Q: The site on this bacterial methylase-associated X1 domain-containing protein combines a strand with backbone groups available for pairing, hydrophobic patches and scattered charges. How can a minibinder satisfy all three?

Target sequence: MKDPYNRKYRIYAFNCNNPPGGRPINEYKIVLNVGQEQGKRGNFDYSDGCFPIVIGYVKQHDVFVLWDSTKHKDFGFNKNMQVKSETILRALASPTSLQKRRTWNGEETIIAARSEYLIDALNKRISLLHDEMVGE

Starting binder: MLSLEVRLAAALSGVDDPVEVEKRFNDDDHREEVTFTLADGSRRVARFRRLEDDGVRFDAELTLSGDRATVVLR

The two are predicted to dock like this:
Amino acid sequence: MKDPYNRKYRIYAFNCNNPPGGRPINEYKIVLNVGQEQGKRGNFDYSDGCFPIVIGYVKQHDVFVLWDSTKHKDFGFNKNMQVKSETILRALASPTSLQKRRTWNGEETIIAARSEYLIDALNKRISLLHDEMVGE
Amino acid sequence: MLSLEVRLAAALSGVDDPVEVEKRFNDDDHREEVTFTLADGSRRVARFRRLEDDGVRFDAELTLSGDRATVVLR
Repeated sequence: MKDPYNRKYRIYAFNCNNPPGGRPINEYKIVLNVGQEQGKRGNFDYSDGCFPIVIGYVKQHDVFVLWDSTKHKDFGFNKNMQVKSETILRALASPTSLQKRRTWNGEETIIAARSEYLIDALNKRISLLHDEMVGE
Repeated sequence: MLSLEVRLAAALSGVDDPVEVEKRFNDDDHREEVTFTLADGSRRVARFRRLEDDGVRFDAELTLSGDRATVVLR
């Protein structure tokens, strides 16, 4: 008999594109906005017991990208969030593809997965959050 | 070609190819509702708030059991 882990999530999702003529050359990005007015700082909404998850969708490859919401706070209007093209392409050959980057608030792990593995990517996101909590 | 919100909701629901997709705006809570009709005739509903740059926000409940998950769109 398994104990289900039940949690509410607040999903912020955006199209994830490789900008034409843009820099950096090997990156895809979303433009994060959380519904704040232009000119105001943004924060994820944790109300109602919901945990924020930031997802990008790469239409060309049918790949979802998951950032770590705990590494982003008090951000400007229309924040760019990047992922390497390599991370997306590796998701075509494996259930999940990971990219690590350094932030001022620690290491962020970005997860990419084809749409058929989105639930696996969500499980991985949650598992990583859990590992950080118990590794204190 | 499915929009971001439809593709995401379908993927969360384990739906590859809905037979019919209906959208309506709910004036009471200012959310866009997307109804999927599946091949077996069953229906699923997801509610979205529109964000800038065609982004969306919605709530989902995820129940994890071992290495599997069940998702309920809210």

A: All structures and binding effects here come from evaluating computer models, and none is measured. Initially, the binder's fourth strand pairs with the target strand from Y5 to A13, while its first helix rests against target F14, Y57, F64 and L118. Mutations always refer to the binder.

Q: With this as the parent sequence, what do L51T, E61L and D67N do?

A: The variant is predicted to be deleterious. Threonine at loop position 51 largely gives up leucine's packing against target F14. On the pairing strand, L61 reaches target R7 as well as K8, but offers these basic residues no opposite charge. Either change could contribute.

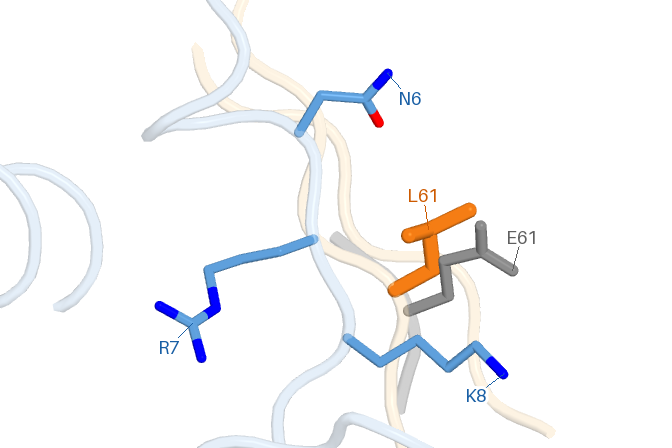
E61L beside target N6, R7 and K8, with the old side chain gray, the new one orange and target residues blue. The close-ups each come from a single predicted structure, whose polar contacts are dashed; the text counts only contacts that most of the models share.

Q: What about L4D and L12N in the first helix?

A: They are predicted to be strongly deleterious. Binder L4 lies against target A13, F14, N15 and Y57, whereas aspartate only grazes N15 and K59. Asparagine at 12 loses target L118. Short polar side chains probably cover these largely nonpolar patches poorly.

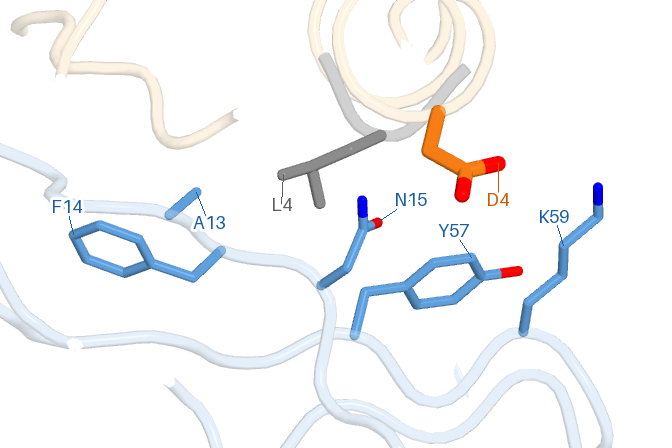
L4D with target A13, F14, N15, Y57 and K59.

Q: How do D54M, G55P, R68K and A69S fare?

A: A strongly deleterious effect is predicted. Binder P55 gains packing on target F14, N33 and V34, but binder L51 loses F14 and binder L4 loses N15. The other three new residues make no lasting contact. Proline may constrain the loop awkwardly, though it is not tested alone.

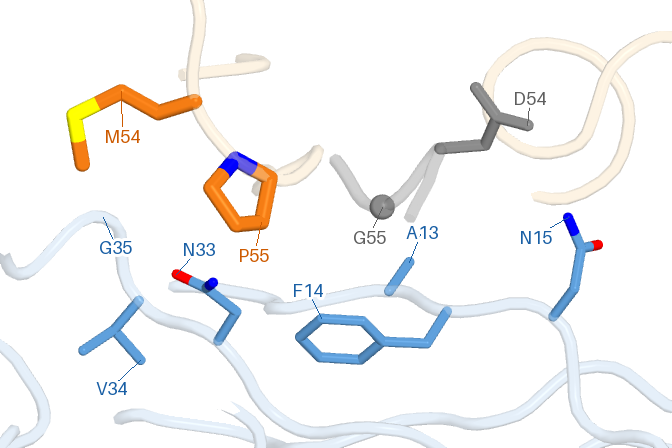
G55P and D54M near target A13, F14, N15, N33, V34 and G35.

Q: And L64F with R68K?

A: This pair is predicted to be beneficial, and both mutations enter the parent sequence. Near the end of the pairing strand, phenylalanine keeps leucine's packing on target Y5 and extends to N123 and I126 on a target helix. Position 68 stays clear of the target, so the larger ring is the likelier cause.

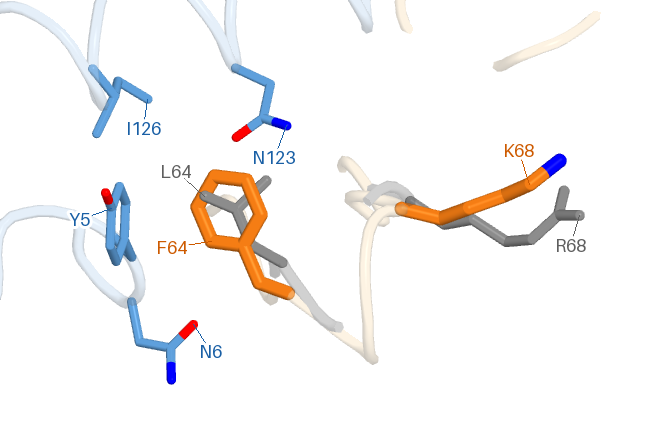
L64F and R68K, shown with target Y5, N6, N123 and I126.

Q: What happens with M1E, G55A and L62I?

A: The variant is predicted to be beneficial and becomes the parent sequence. Binder E1 meets the oppositely charged target K59, A55 settles against target F14, and neighboring binder D54 now hydrogen bonds with target N15. Binder I62 retains target Y9 but loses L122. A better seated loop may explain the gain, although no mutation is isolated.

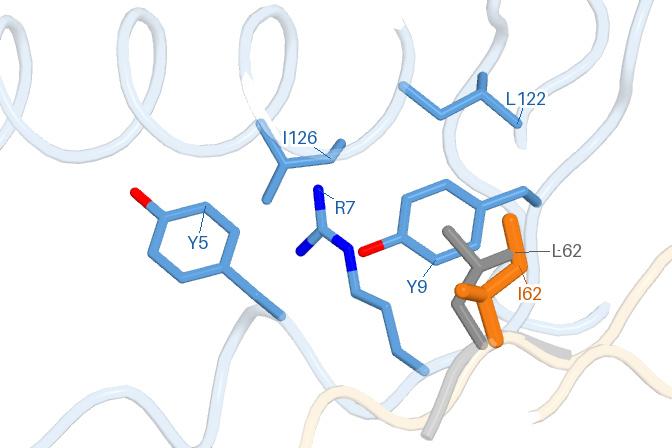
L62I among target Y5, R7, Y9, L122 and I126.

Q: What follows from A11K, R57K and F58M?

A: Together they are predicted to be neutral, so the parent sequence stays. Binder K11 adds target S115 to its contact with L118. At 57, lysine loses arginine's salt bridge to target D45, but also the close approach to positively charged R10, which may balance out. Binder M58 keeps the backbone bond to target I11.

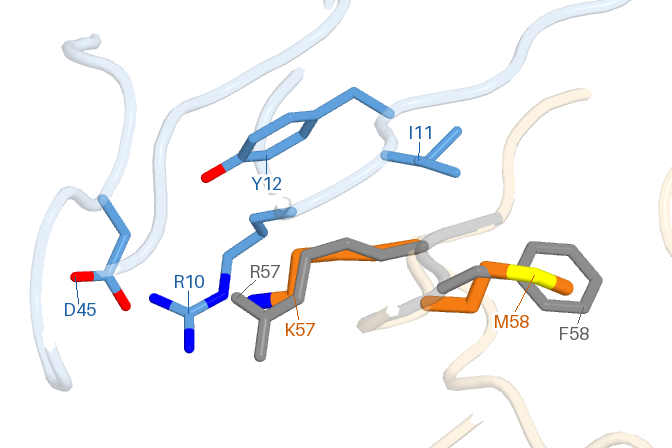
R57K and F58M with target R10, I11, Y12 and D45.

Q: How about E52Q, A55E and I62L?

A: These are predicted to be deleterious. Binder Q52 adds a hydrogen bond to target N33, E55 still touches target F14, and L62 regains target L122. The contacts do not explain the decline, though a charge beside the F14 ring might be costly.

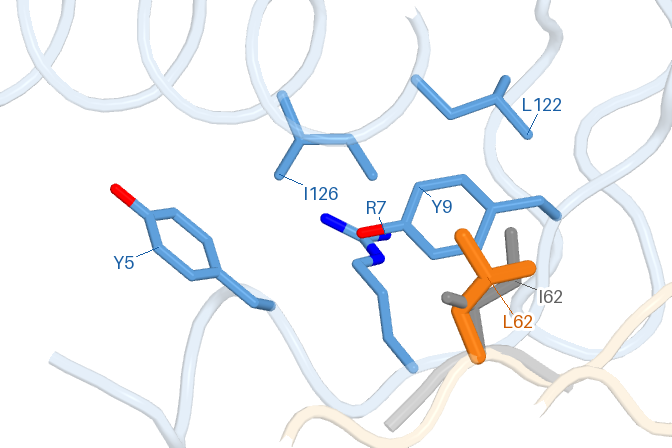
I62L with target Y5, R7, Y9, L122 and I126.

Q: Do A55V and R74G change anything?

A: The prediction is neutral, and neither is kept. Valine packs against target F14 as alanine does, and terminal position 74 makes no lasting contact either way. Binder D54 loses its hydrogen bonds to target N15, so these appear dispensable in this variant.

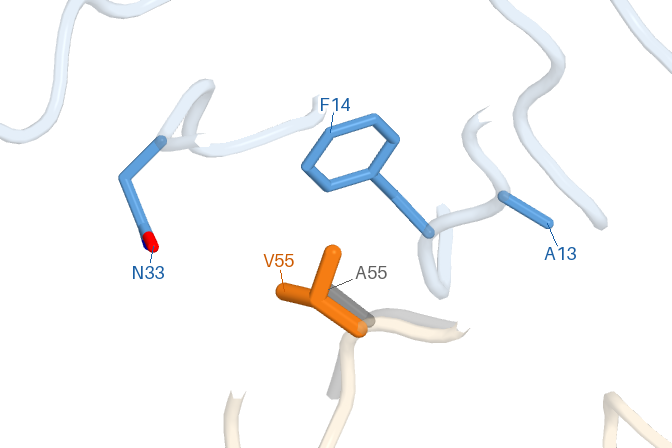
A55V near target A13, F14 and N33.

Q: What of S3D, L12I, L51K and D54I?

A: This set is predicted to be strongly deleterious. Lysine at 51 abandons leucine's packing on target Y12 and V34. Isoleucine at 54 touches target N33 but no longer bonds with N15, and binder I12 trades target I11 and L118 for L122. Position 3 stays out of contact. Disturbing both loop and helix plausibly accounts for the loss.

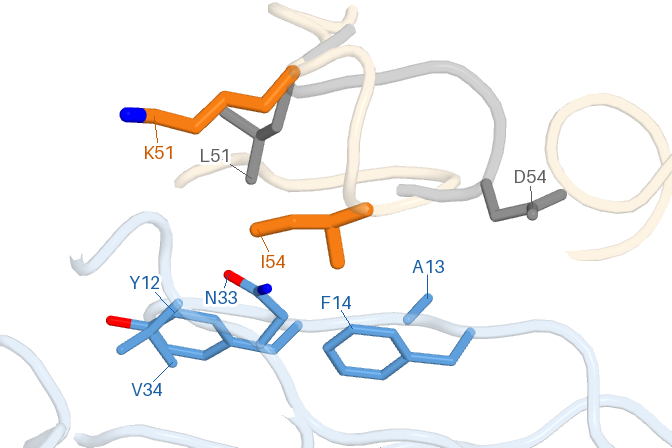
D54I and L51K with target Y12, A13, F14, N33 and V34, the old binder overlaid on the new pose.

Q: And A11V with R74Q?

A: They are predicted to be neutral, leaving the parent sequence in place. Valine at helix position 11 keeps target L118 and adds S115, while binder L12 loses target I11. The helix seems to exchange one contact for another, and position 74 remains uninvolved.

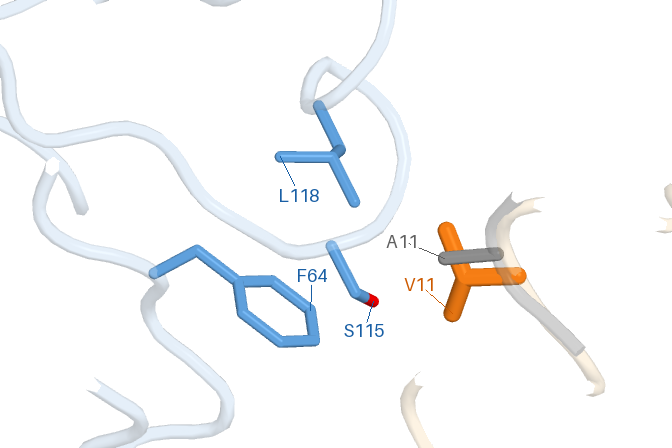
A11V beside target F64, S115 and L118.

Q: What do F58V, I62L and T70S give?

A: A neutral result is predicted, and none is carried forward. Binder V58 keeps its backbone bond to target I11 and also packs against it. Leucine at 62 matches isoleucine's contacts with target R7 and Y9, while position 70 is out of contact. This suggests I62L alone does not explain the earlier decline with E52Q and A55E.

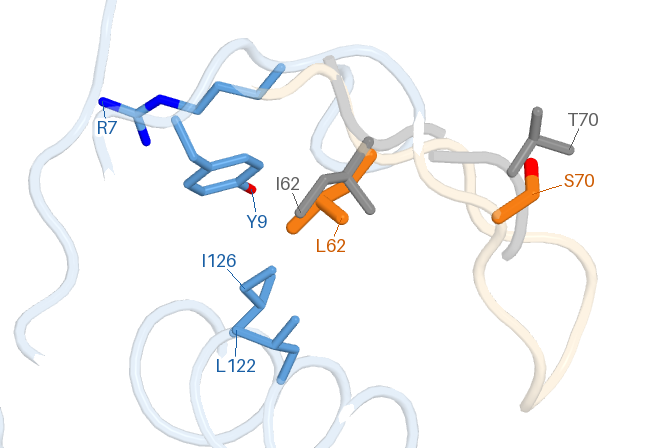
I62L and T70S, shown with target R7, Y9, L122 and I126.

Q: How does the binder respond to A55G, R57E and F64Y?

A: The combination is predicted to be neutral and is not retained. Glycine loosens the contact with target F14. Glutamate at 57 forms a salt bridge with target R10, replacing arginine's bridge to D45. Tyrosine at 64 hydrogen bonds to target Y9 and N123 but loses packing on L122 and I126. Polar gains may offset nonpolar losses.

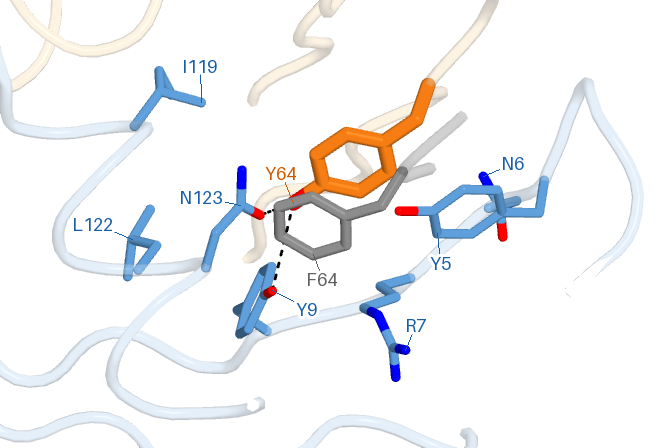
F64Y among target Y5, N6, R7, Y9, I119, L122 and N123.

Q: What about L12A, D54N, F58N and E61A?

A: The predicted effect is deleterious. Alanine at 12 loses leucine's packing on target I11 and L118. Binder N54 preserves the bonds to target N15, N58 keeps its backbone pairing, and position 61 has only glancing contacts before and after. The smaller helix residue is a reasonable suspect, as is a polar side chain near target I11.

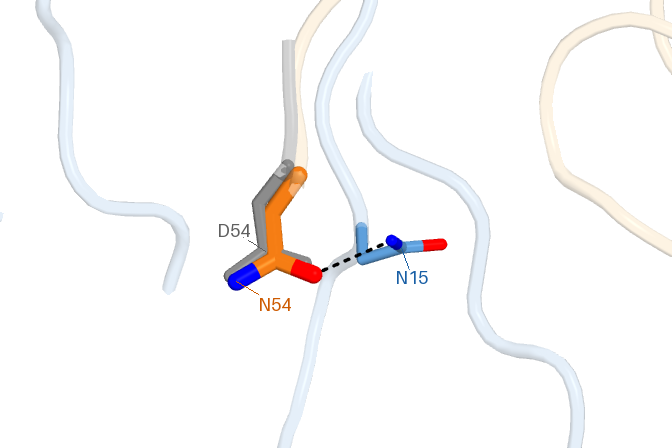
D54N next to target N15.

Q: And V56D, F58T, I62F and F64V, all on the pairing strand?

A: They are predicted to be strongly deleterious. The binder shifts, and its strand slips by two residues: position 56 pairs with target N15 instead of A13, and 62 with Y9 instead of R7. Valine at 64 loses the ring's contacts with target L122, N123 and I126. Side chains apparently help set the strand's alignment.

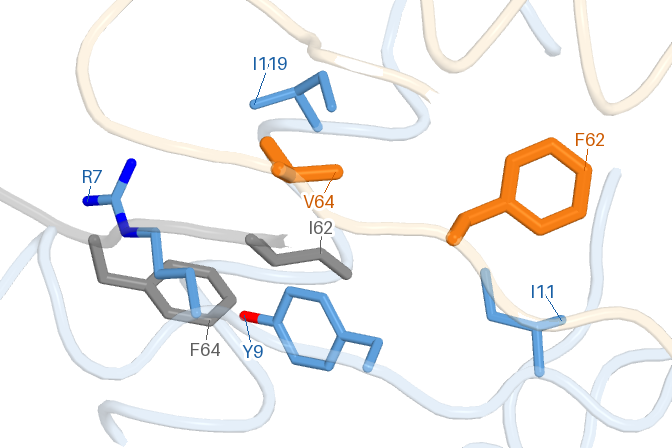
F64V and I62F with target R7, Y9, I11 and I119, the old binder superimposed on the new pose.

Q: What comes of L4K, R7Y, D29T and S65D?

A: This variant is predicted to be beneficial, and all four mutations join the parent sequence. Binder K4 still packs on target F14, N15 and Y57, presumably through its long carbon chain. Binder Y7 lies against target Y57 and K59, giving up arginine's bonds to target D62 and S115. Binder D65 reaches target P4, and binder L2 gains a backbone hydrogen bond to target K59. Position 29 makes no contact, and the credit cannot be divided.

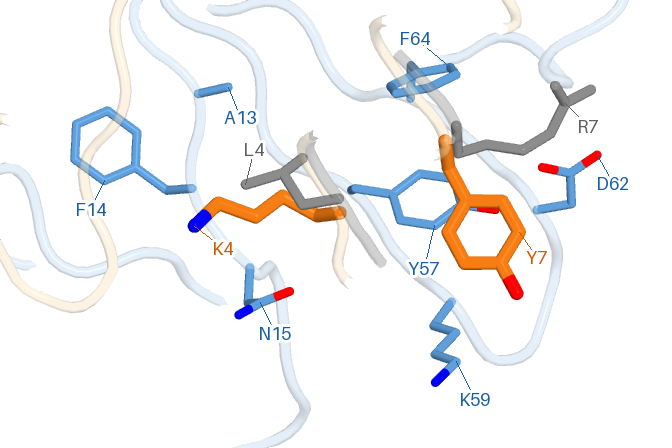
L4K and R7Y with target A13, F14, N15, Y57, K59, D62 and F64.

Q: How do E1Y, F58N, E61Y and D65E compare?

A: They are predicted to be strongly deleterious. Tyrosine at 1 replaces a salt bridge to target K59 with packing alone, and binder E65 loses target P4. Binder Y61 packs on target R7 and K8, while N58 keeps its backbone bond. Removing two negative charges near basic target residues may matter.

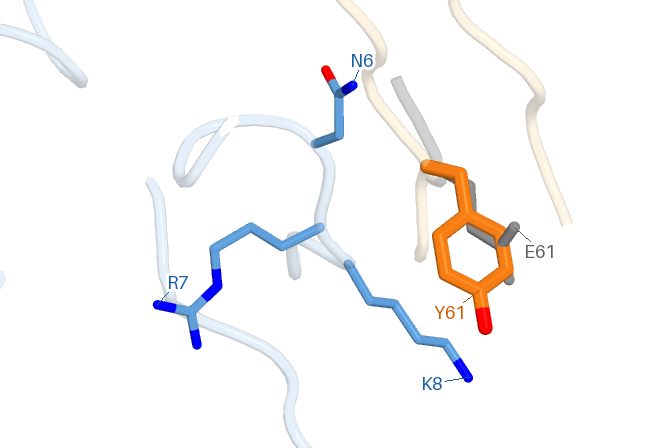
E61Y beside target N6, R7 and K8.

Q: What if only F58R and E61Y change?

A: Again the prediction is strongly deleterious. Binder Y61 gains packing along target N6 to K8 and a hydrogen bond to the N6 backbone, but binder T63 loses its own bond to N6. Binder R58 still pairs with target I11. Both mutations make the strand more positive, which probably suits its basic partner poorly.

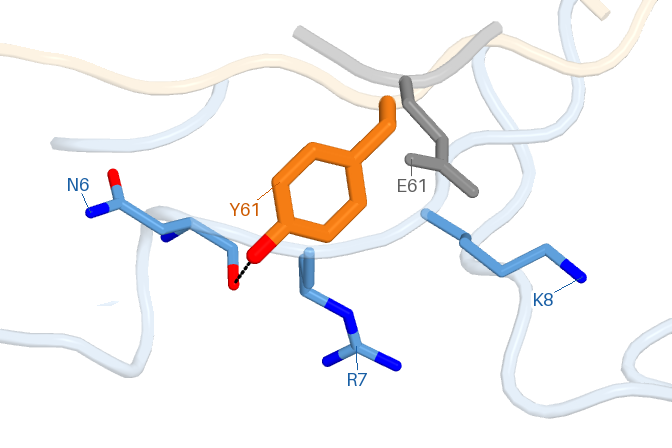
E61Y with target N6, R7 and K8.

Q: What about the aromatic mutations E1Y, A11Y, F58W and A60W?

A: Their effect is predicted to be strongly deleterious. Binder W60 reaches target I11, I55 and L122, but binder L12 loses I11, and position 11 moves from target F64 to S115. The salt bridge to target K59 also goes, while W58 keeps its backbone pairing. The large rings may crowd the helix out of position.

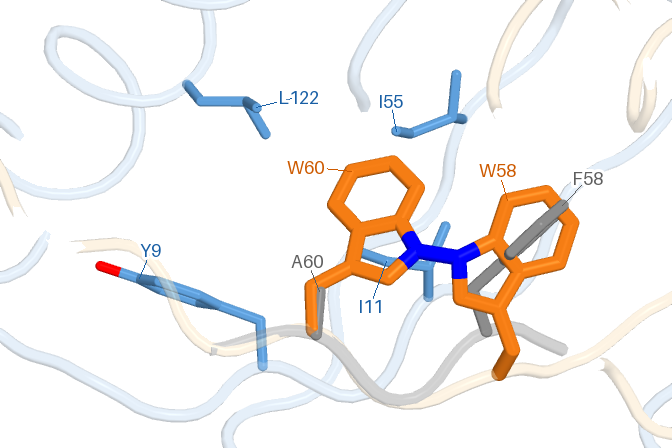
A60W and F58W near target Y9, I11, I55 and L122.

Q: And K4L with D54G?

A: The pair is predicted to be deleterious. Leucine at 4 keeps target F14 and Y57, exchanging N15 for A13. Glycine at 54 loses aspartate's packing on F14 and its hydrogen bonds to N15. Since leucine serves in earlier parent sequences, the stripped, more flexible loop is the likelier cause, though this remains an inference.

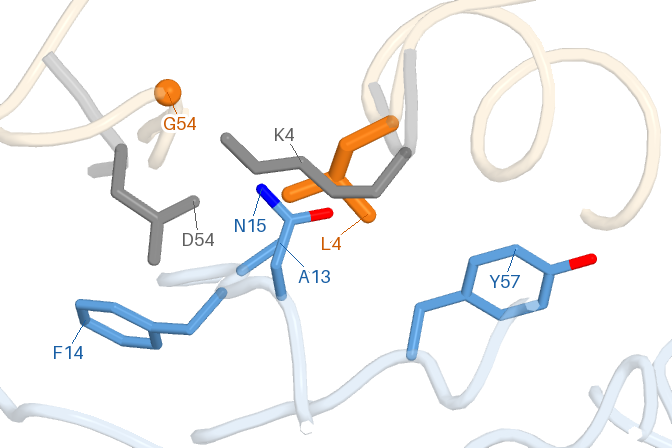
K4L and D54G with target A13, F14, N15 and Y57.

Q: Which design comes out best overall?

A: It is the parent sequence carrying M1E, L4K, R7Y, D29T, G55A, L62I, L64F, S65D and R68K. It is predicted to bind far better than the starting design, with a confidently modelled interface.

Final binder: ELSKEVYLAAALSGVDDPVEVEKRFNDDTHREEVTFTLADGSRRVARFRRLEDDAVRFDAEITFDGDKATVVLR

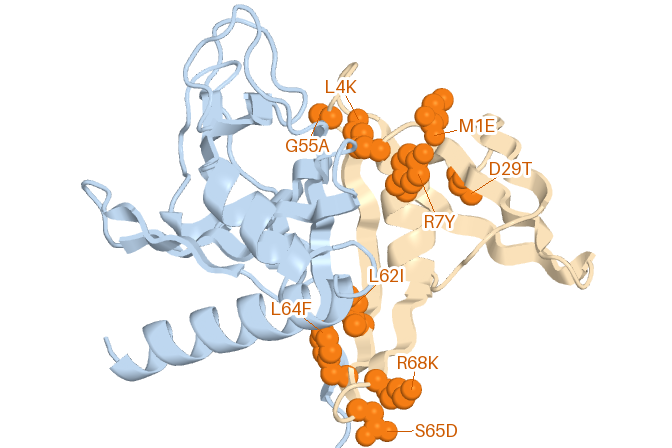
The whole final complex, with the target pale blue, the binder pale orange and side chains that differ from the start as orange spheres.

Q: What does this target want from a binder?

A: The predictions favor backbone pairing from binder positions 56 to 64 along target A13 to Y5. On that strand they favor an aromatic ring at 64 against the target helix around N123, isoleucine or leucine at 62 against target Y9, a nonpolar residue at 58, alanine at 60 and glutamate at 61. Position 57 tolerates either charge.

In the binder's helix, they favor a long side chain at 4 over target F14 and Y57, tyrosine at 7, and leucine at 12 against target I11 and L118. In its loops, they favor glutamate at 1 near target K59, leucine at 51, aspartate at 54 beside target N15, and a small nonpolar residue at 55.

They disfavor short polar residues at binder positions 4 and 12, added positive charge at 58 and 61, several bulky rings at once, and strand changes that shift the pairing. Because every variant combines mutations, each single-position preference remains tentative.